# Mutating a nanobody against an Enterococcus immunoglobulin-like protein

The target was an immunoglobulin-like domain-containing protein from Enterococcus, possibly a single domain of it. Its site consisted of β-strands and adjoining loops, which offered both side chains and exposed backbone.

Target sequence: MYNGVESVVTEKEYTAIIEAKILTVDEYVPGTSTWVTGTYQGTLVEKVGLYINGEHIYSVPIDQADPPNFKYYRKGLLATDVVKVYIADKDDKELDQADVPIKQE

Starting nanobody: QVQLVESGGGLVQAGDSLRLSCAASGRTSDIVAIAWFRQAPGKEREFVAAILWLVDTTYYADSVRGRFTISKDNAKNTVNLRMNSLKSEDTAIYYCAAAVRALNGSNWDPSKFDYWGQGTQVTVSS

Co-folded model of the target and the binder:
């Protein structure tokens, strides 16, 4: 027979899930920008990564002290690159992706 | 499907305040952001303010920053635009719009918004 407060633990487990989505992605300016930045939602989101011209690039931790912001350090993206950002869980399962708008000149 | 209904427009004098409301209904769980746009006679529709639906981050056009405040009433699924220190230049039809896909946070393009209200007129006389 376990204690009578089992519901507290169960409710925390059930109420923690918010669907993962990328909400905004800031425009990347070639020659100027050094970060891919934006905002996200989702209970399981822990990492952010890139695809550059279809190549999967490693993920890095999202700063858990700065929700709902993500950032990924990347210099040197060109106006001709096709770039996507993705968010992932702690086990690197991809949860969502979105295009990175790149300023055309 | 998302439906949006604006209210609160009217005729006011320069320096007055006004509050617009945008009531959202339907599949509101799909919403990424609600934004206000405005269109003055002879001009294109321009961005005013936006709020992200679940995380409450806000964005403002430079022309309204510090005077307008966007907020969300979660109990009513309503987004409000409080407009203070109104100027004749604020005269326009104000539209609320909803997006259901990721947005460019640096350029609030009307074509990226999937659902639109009918608009409400705000007229600021001197």
């Amino acid at each position: 027979m376990y204690n009578g407060v089992e519901s507290v633990v169960t409710e925390k487990e059930y109420t923690a899930i918010i669907e993962a989505k990328i909400l905004t992605v800031d425009e990347y300016v070639p020659g100027t920008s050094t970060w891919v930045t934006g905002t996200y939602q989702g209970t399981l989101v822990e990492k952010v990564g890139l695809y550059i011209n279809g190549e999967h690039i490693y993920s890095v931790p999202i700063d858990q002290a700065d929700p709902p912001n993500f950032k990924y350090y990347r210099k040197g993206l060109l106006a001709t690159d096709v770039v996507k950002v993705y968010i992932a869980d702690k086990d690197d399962k991809e949860l969502d992706q979105a295009d990175v708008p790149i300023k055309q000149e | 499907q998302v439906q949006l209904v604006e209210s609160g427009g009217g005729l006011v004098q320069a320096g007055d305040s006004l509050r617009l409301s945008c009531a959202a209904s339907g599949r509101t769980s799909d919403i990424v952001a609600i934004a206000w746009f405005r269109q003055a006679p002879g001009k294109e529709r321009e961005f005013v303010a936006a709020i992200l639906w679940l995380v409450d981050t806000t964005y403002y056009a430079d022309s309204v920053r510090g005077r307008f405040t966007i907020s969300k009433d979660n109990a009513k699924n309503t987004v409000n635009l409080r407009m203070n220190s109104l100027k004749s230049e604020d005269t326009a039809i104000y539209y609320c719009a909803a997006a259901v896909r990721a947005l460019n946070g640096s350029n609030w393009d009307p074509s990226k918004f999937d659902y639109w209200g009918q608009g409400t007129q705000v007229t600021v006389s001197s």

Initially, the nanobody's CDR3 loop formed backbone hydrogen bonds with target L23 and V25, while CDR1 and CDR2 gathered around L23. All structures and binding changes came from a computational model's assessment of each variant's interface, not from measurement. Each mutant was made from, and compared with, the parent sequence, meaning the best design up to that point.

## L54I/S106Y

Binder L54 in CDR2 grazed target I18 and Q41, and S106 in CDR3 hydrogen-bonded to the backbone of target E27. The pair was predicted to weaken binding and was dropped. I54 packed more fully, but Y106 traded its hydrogen bond for contact with target D26, and binder G105 lost its backbone bond to V25. Those losses probably outweighed the added packing.

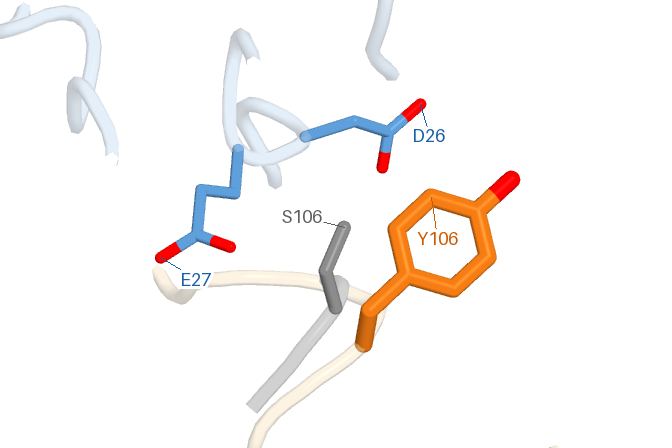
S106Y beside target D26 and E27, with the old side chain gray, the new one orange and target residues blue. Each close-up shows one of several predicted models, with close polar atoms joined by dashes; a bond that most other predictions lack is treated as absent in the text.

## V32I/N104L

Binder V32 in CDR1 rested on target L23, and N104 in CDR3 on target P101. The calculation favored this mutant, which became the parent sequence. I32 stayed on L23, L104 reached target V25 as well as P101, and binder L103 gained contact with target T24. Leucine plausibly suited the nonpolar valine–proline patch, although either mutation could have contributed.

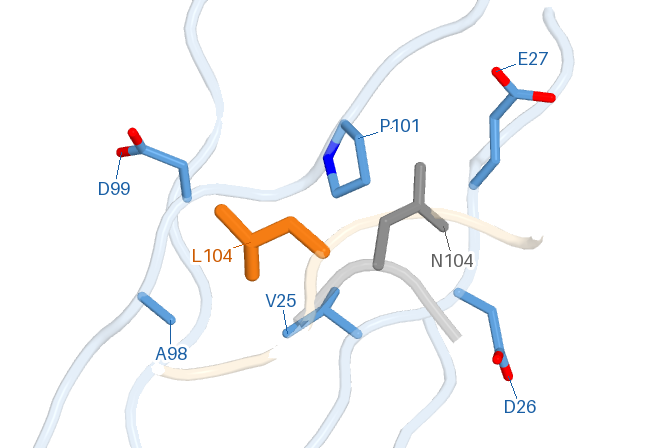
N104L with target V25, D26, E27, A98, D99 and P101.

## L103I/G105D

In CDR3, L103 lay against target T24 and bonded backbone to backbone with L23 and V25, while G105 bonded likewise with V25. The predicted effect was strongly negative. These contacts all persisted, and D105 added one with target P101, so the contacts did not explain the result. A β-branched residue or the loss of glycine may have strained the loop.

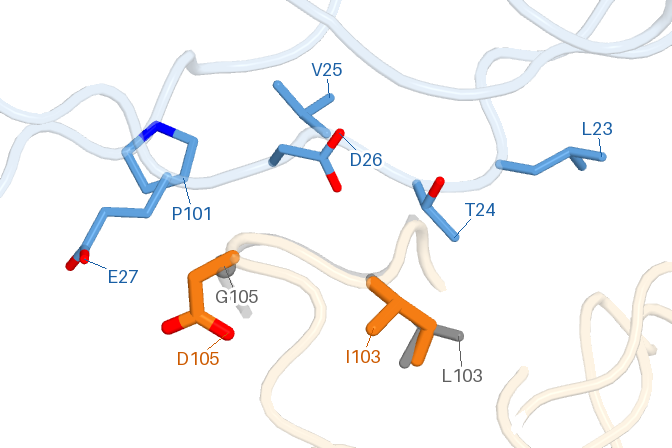
L103I/G105D with target L23 through E27 and P101.

## L103Y

Tyrosine alone replaced the binder leucine that held target L23, T24 and V25. This was expected to hurt binding greatly. The mutant could not be placed reliably on the target, leaving its contacts unknown. The larger, more polar ring may have fitted poorly beside the paired backbones.

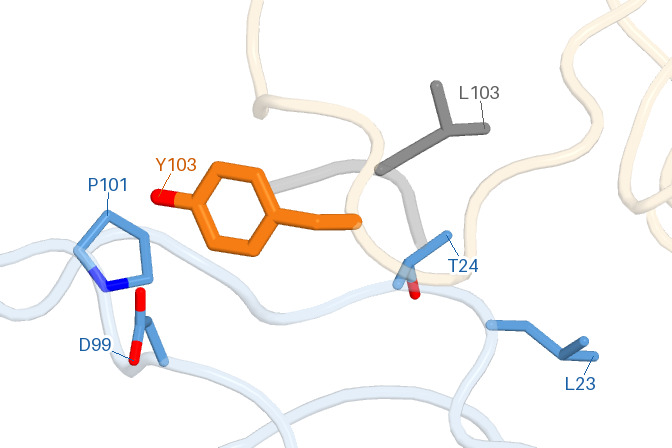
L103Y laid onto the parent's pose, with target L23, T24, D99 and P101.

## L54V/A102V

Binder L54 only brushed target I18 and Q41, as A102 in CDR3 did target I22 and L23. The two valines were predicted to boost binding and were carried forward. Both packed against those partners, V102 also reached target A98, and binder L104 gained target D99. Compact, branched side chains apparently filled the gaps, though their separate contributions were unresolved.

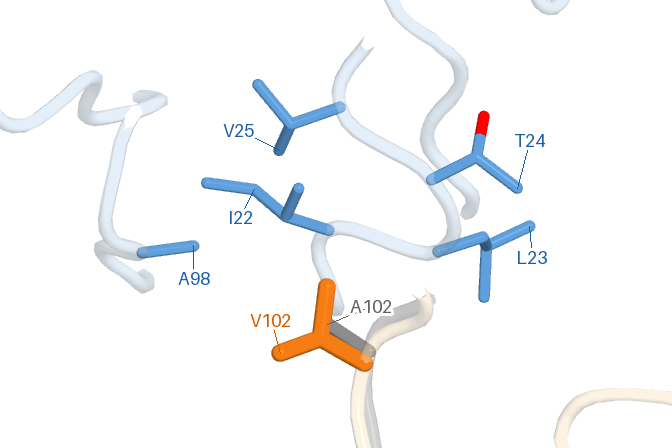
A102V with target I22 through V25 and A98.

## D56G

Binder D56 in CDR2 had no persistent contact with the target. Its replacement was predicted to strengthen binding, and G56 entered the parent sequence. Glycine made no lasting contact either, suggesting an indirect effect, perhaps an easier turn in the loop or the removal of an unhelpful charge.

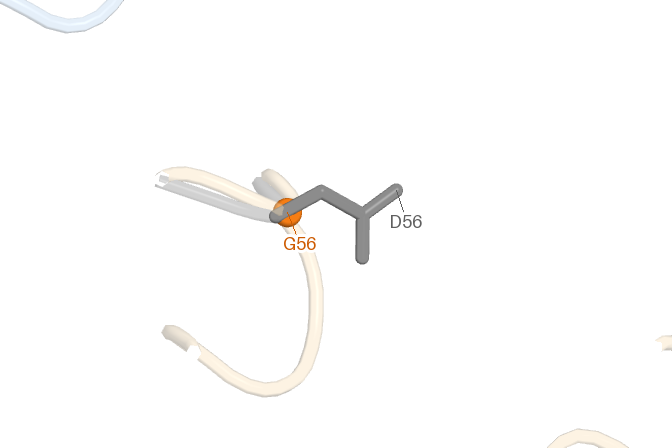
D56G, with no target residue near enough to be drawn.

## L104N/N107K

Binder L104 covered target V25, D99 and P101, whereas N107, also in CDR3, had no regular partner. The calculation disfavored the pair. N104 kept V25 and P101 and hydrogen-bonded to the D99 backbone, while K107 met target T24 and formed a salt bridge with D26. These polar interactions may not have repaid the cost of shedding water and giving up leucine's nonpolar surface.

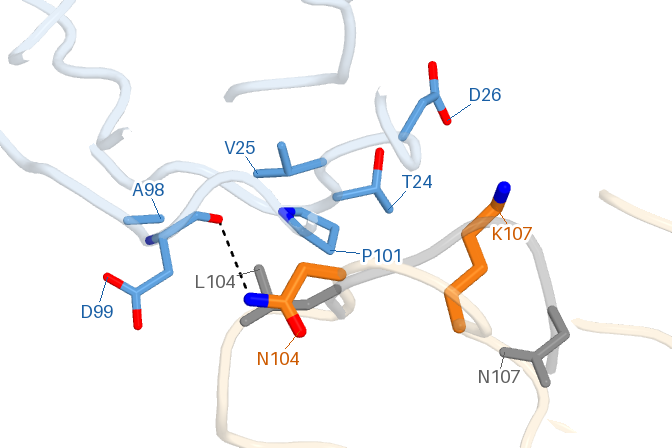
L104N/N107K with target T24, V25, D26, A98, D99 and P101.

## T57P/L103F

Binder T57 in CDR2 skimmed target P68, and L103 ran along target L23 to V25. Binding was predicted to diminish sharply. P57 settled against P68 and F103 preserved leucine's contacts, but binder S29 lost its backbone hydrogen bond to target K21. Either proline's rigidity or phenylalanine's bulk could have shifted the nanobody.

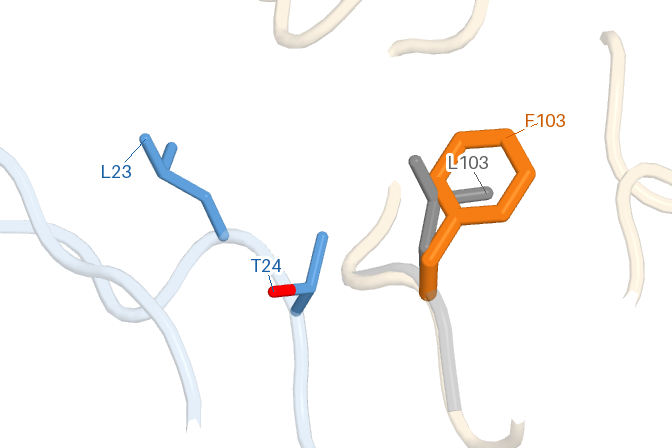
L103F with target L23 and T24.

## V54H

Binder V54 sat against target I18 and Q41. Histidine there was expected to hurt binding. It touched the same residues, so the contacts offered no explanation, but a flat, polar ring may have matched I18 less well than valine did.

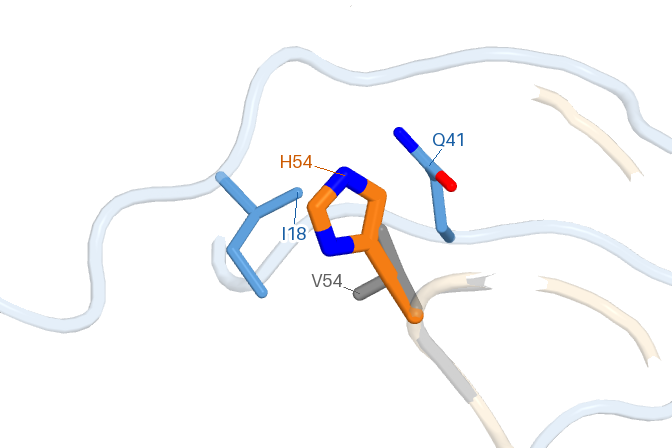
V54H with target I18 and Q41.

## L52F/T57V

In CDR2, L52 rested on target T39, and T57 lightly touched target P68. This mutant was strongly disfavored by the calculation. F52 left T39 for target L23 and T24, V57 packed against P68, and binder V102 gained T24. Despite the new contacts, the ring may have crowded the strand that CDR3 held.

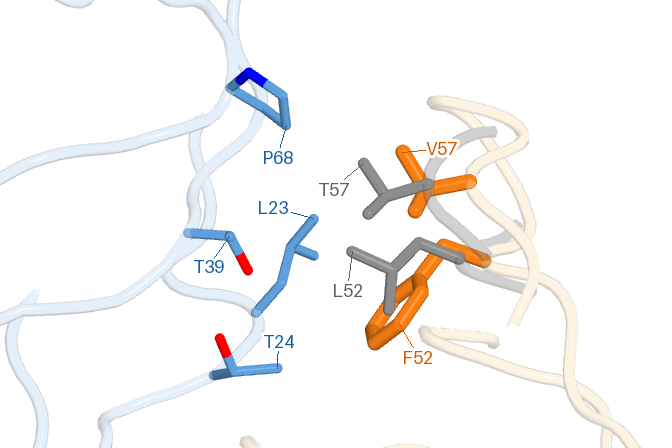
L52F/T57V with target L23, T24, T39 and P68.

## T57S

This mutation removed a methyl group from binder T57, at the fringe of target P68. Predicted binding was essentially unchanged, and the parent sequence kept threonine. Serine touched P68 just as lightly, suggesting that the methyl contributed little.

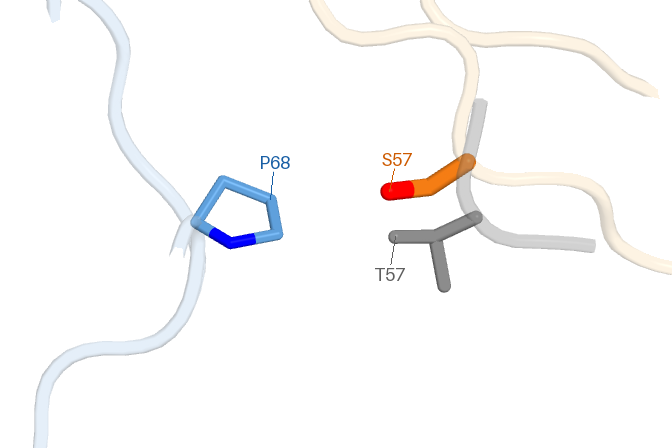
T57S with target P68.

## L103F/L104N

Binder L103 paired with target L23 and V25, while L104 lay over target V25, D99 and P101. Replacing both was predicted to weaken binding greatly. F103 kept its contact with T24 and its bond to V25 but lost the bond to L23, and binder G105 lost its bond to V25. N104 retained only P101 and hydrogen-bonded to the target E27 backbone. Although binder V102 gained T24, the backbone pairing seemed to have partly unzipped.

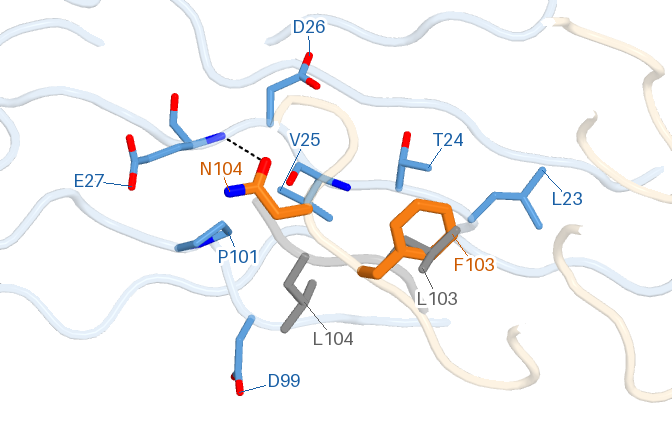
L103F/L104N with target L23 through E27, D99 and P101.

## I32S/L103I

Binder I32 leaned on target L23, and the L103 side chain on target T24. The predicted effect was large and negative. S32 left L23 to hydrogen-bond with target K21, and binder D30 replaced S29 in making a backbone bond to that lysine. I103 kept its backbone bonds but lost T24, which binder V102 picked up. Reduced packing at either mutated position was a plausible cause.

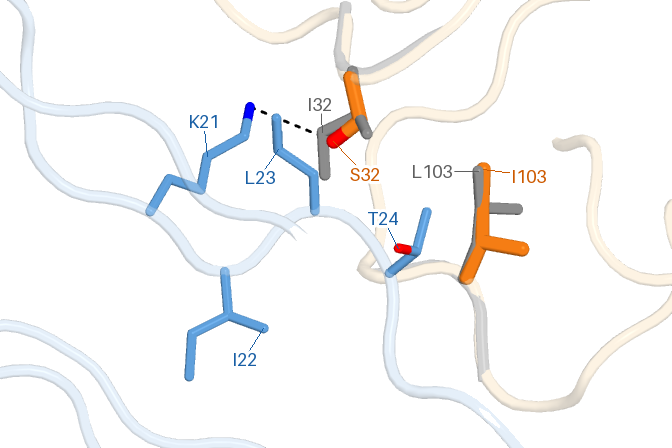
I32S/L103I with target K21 through T24.

## S29F/L52F

Binder S29 in CDR1 made a backbone hydrogen bond to target K21, and L52 contacted target T39. The two phenylalanines were expected to hurt binding severely. F29 merely grazed K21, F52 again moved to target L23 and T24, and binder V102 gained T24. The repeated shift cast suspicion on L52F, although that mutation was not examined alone.

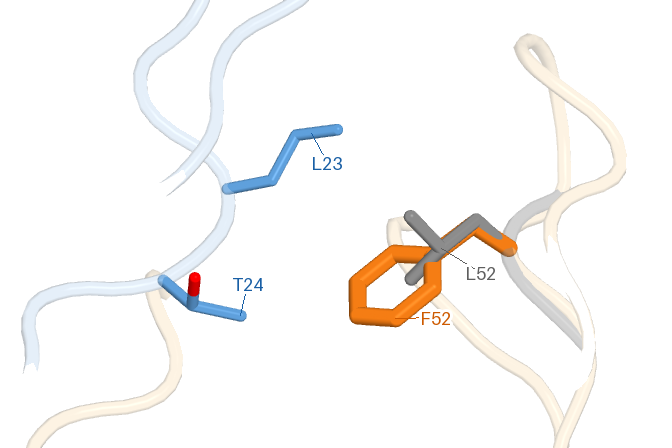
L52F with target L23 and T24, the parent laid onto the mutant's pose.

## Y59L/G105F

Binder Y59 in CDR2 brushed target T24 and T39, and G105 bonded to the backbone of target V25. The calculation heavily disfavored this mutant and gave no dependable binding geometry. A bulky ring in place of glycine may have obstructed backbone pairing, but Y59L could also have mattered.

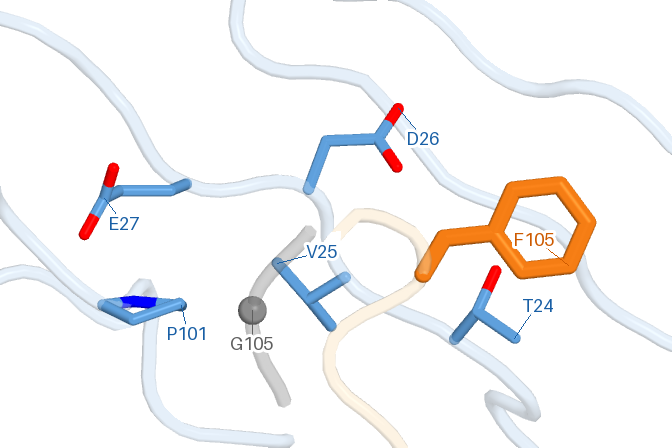
G105F laid onto the parent's pose, with target T24 through E27 and P101.

## L104W

Binder L104 occupied the patch formed by target V25, D99 and P101. Tryptophan was predicted to diminish binding greatly. It still contacted V25 and P101 and hydrogen-bonded to the D99 backbone, while binder V102 gained target T24. The contacts gave no clear cause, though the indole may have been too large to sit comfortably.

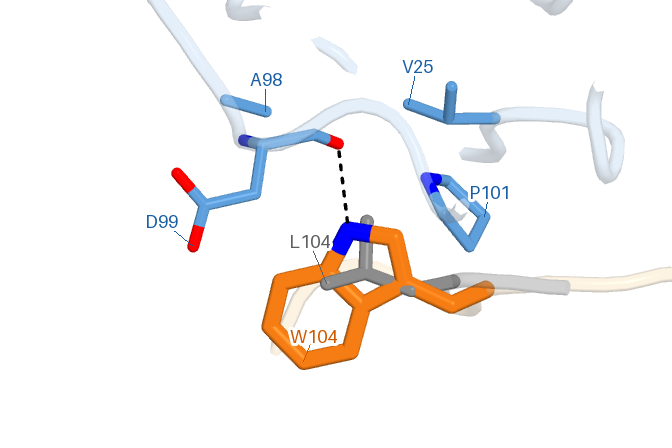
L104W with target V25, A98, D99 and P101.

## V54Y

Tyrosine replaced the binder valine nestled against target I18 and Q41. The predicted effect was negative. Y54 lost I18 and scarcely reached Q41, and binder S29 lost its bond to target K21. As with histidine, a ring seemed a poorer fit than valine.

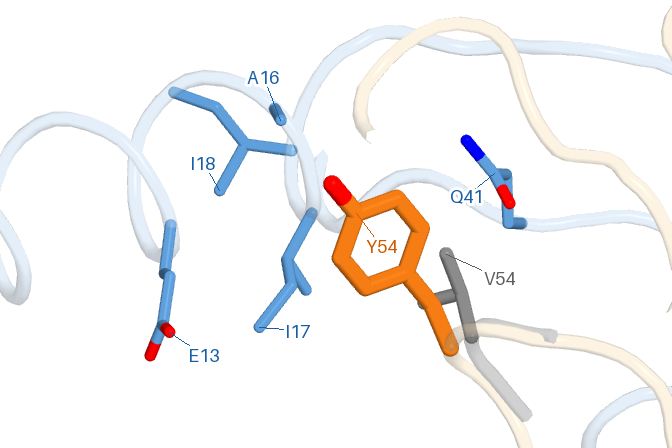
V54Y with target E13, A16, I17, I18 and Q41.

## What the predictions favored

The best design carried V32I/L54V/D56G/A102V/N104L and was predicted to bind far better than the starting nanobody, with a confidently modelled interface.

Final sequence: QVQLVESGGGLVQAGDSLRLSCAASGRTSDIIAIAWFRQAPGKEREFVAAILWVVGTTYYADSVRGRFTISKDNAKNTVNLRMNSLKSEDTAIYYCAAAVRVLLGSNWDPSKFDYWGQGTQVTVSS

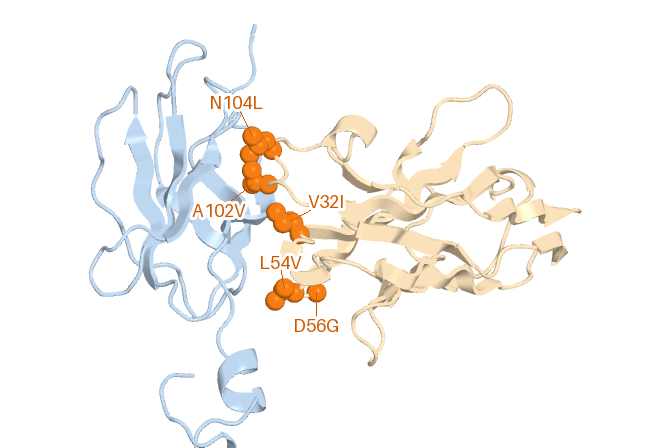
The final complex, with the target pale blue, the binder pale orange and side chains differing from the start as orange spheres.

The predictions favored backbone pairing surrounded by modestly sized aliphatic side chains. Binder L103 and G105 supplied the hydrogen bonds to target L23 and V25, and every mutant that altered either fared much worse. Beside them, valine at binder position 102 fitted target I22, L23 and A98, and leucine at 104 covered V25, D99 and P101.

The other loops extended this packing, with binder I32 on target L23, L52 on T39, V54 on I18 and Q41, and V55 on L23, Q41 and P68. Binder S29 added a backbone bond to target K21. Glycine was preferred to aspartate at 56, and position 57 accepted threonine or serine.

The clearest things to avoid, each isolated by a single mutation, were tyrosine at 103, tryptophan at 104, and histidine or tyrosine at 54. Double mutants argued less directly against phenylalanine at 52 and against polar residues at 32 and 104. A new hydrogen bond or salt bridge did not improve predicted binding when it came at the expense of aliphatic packing.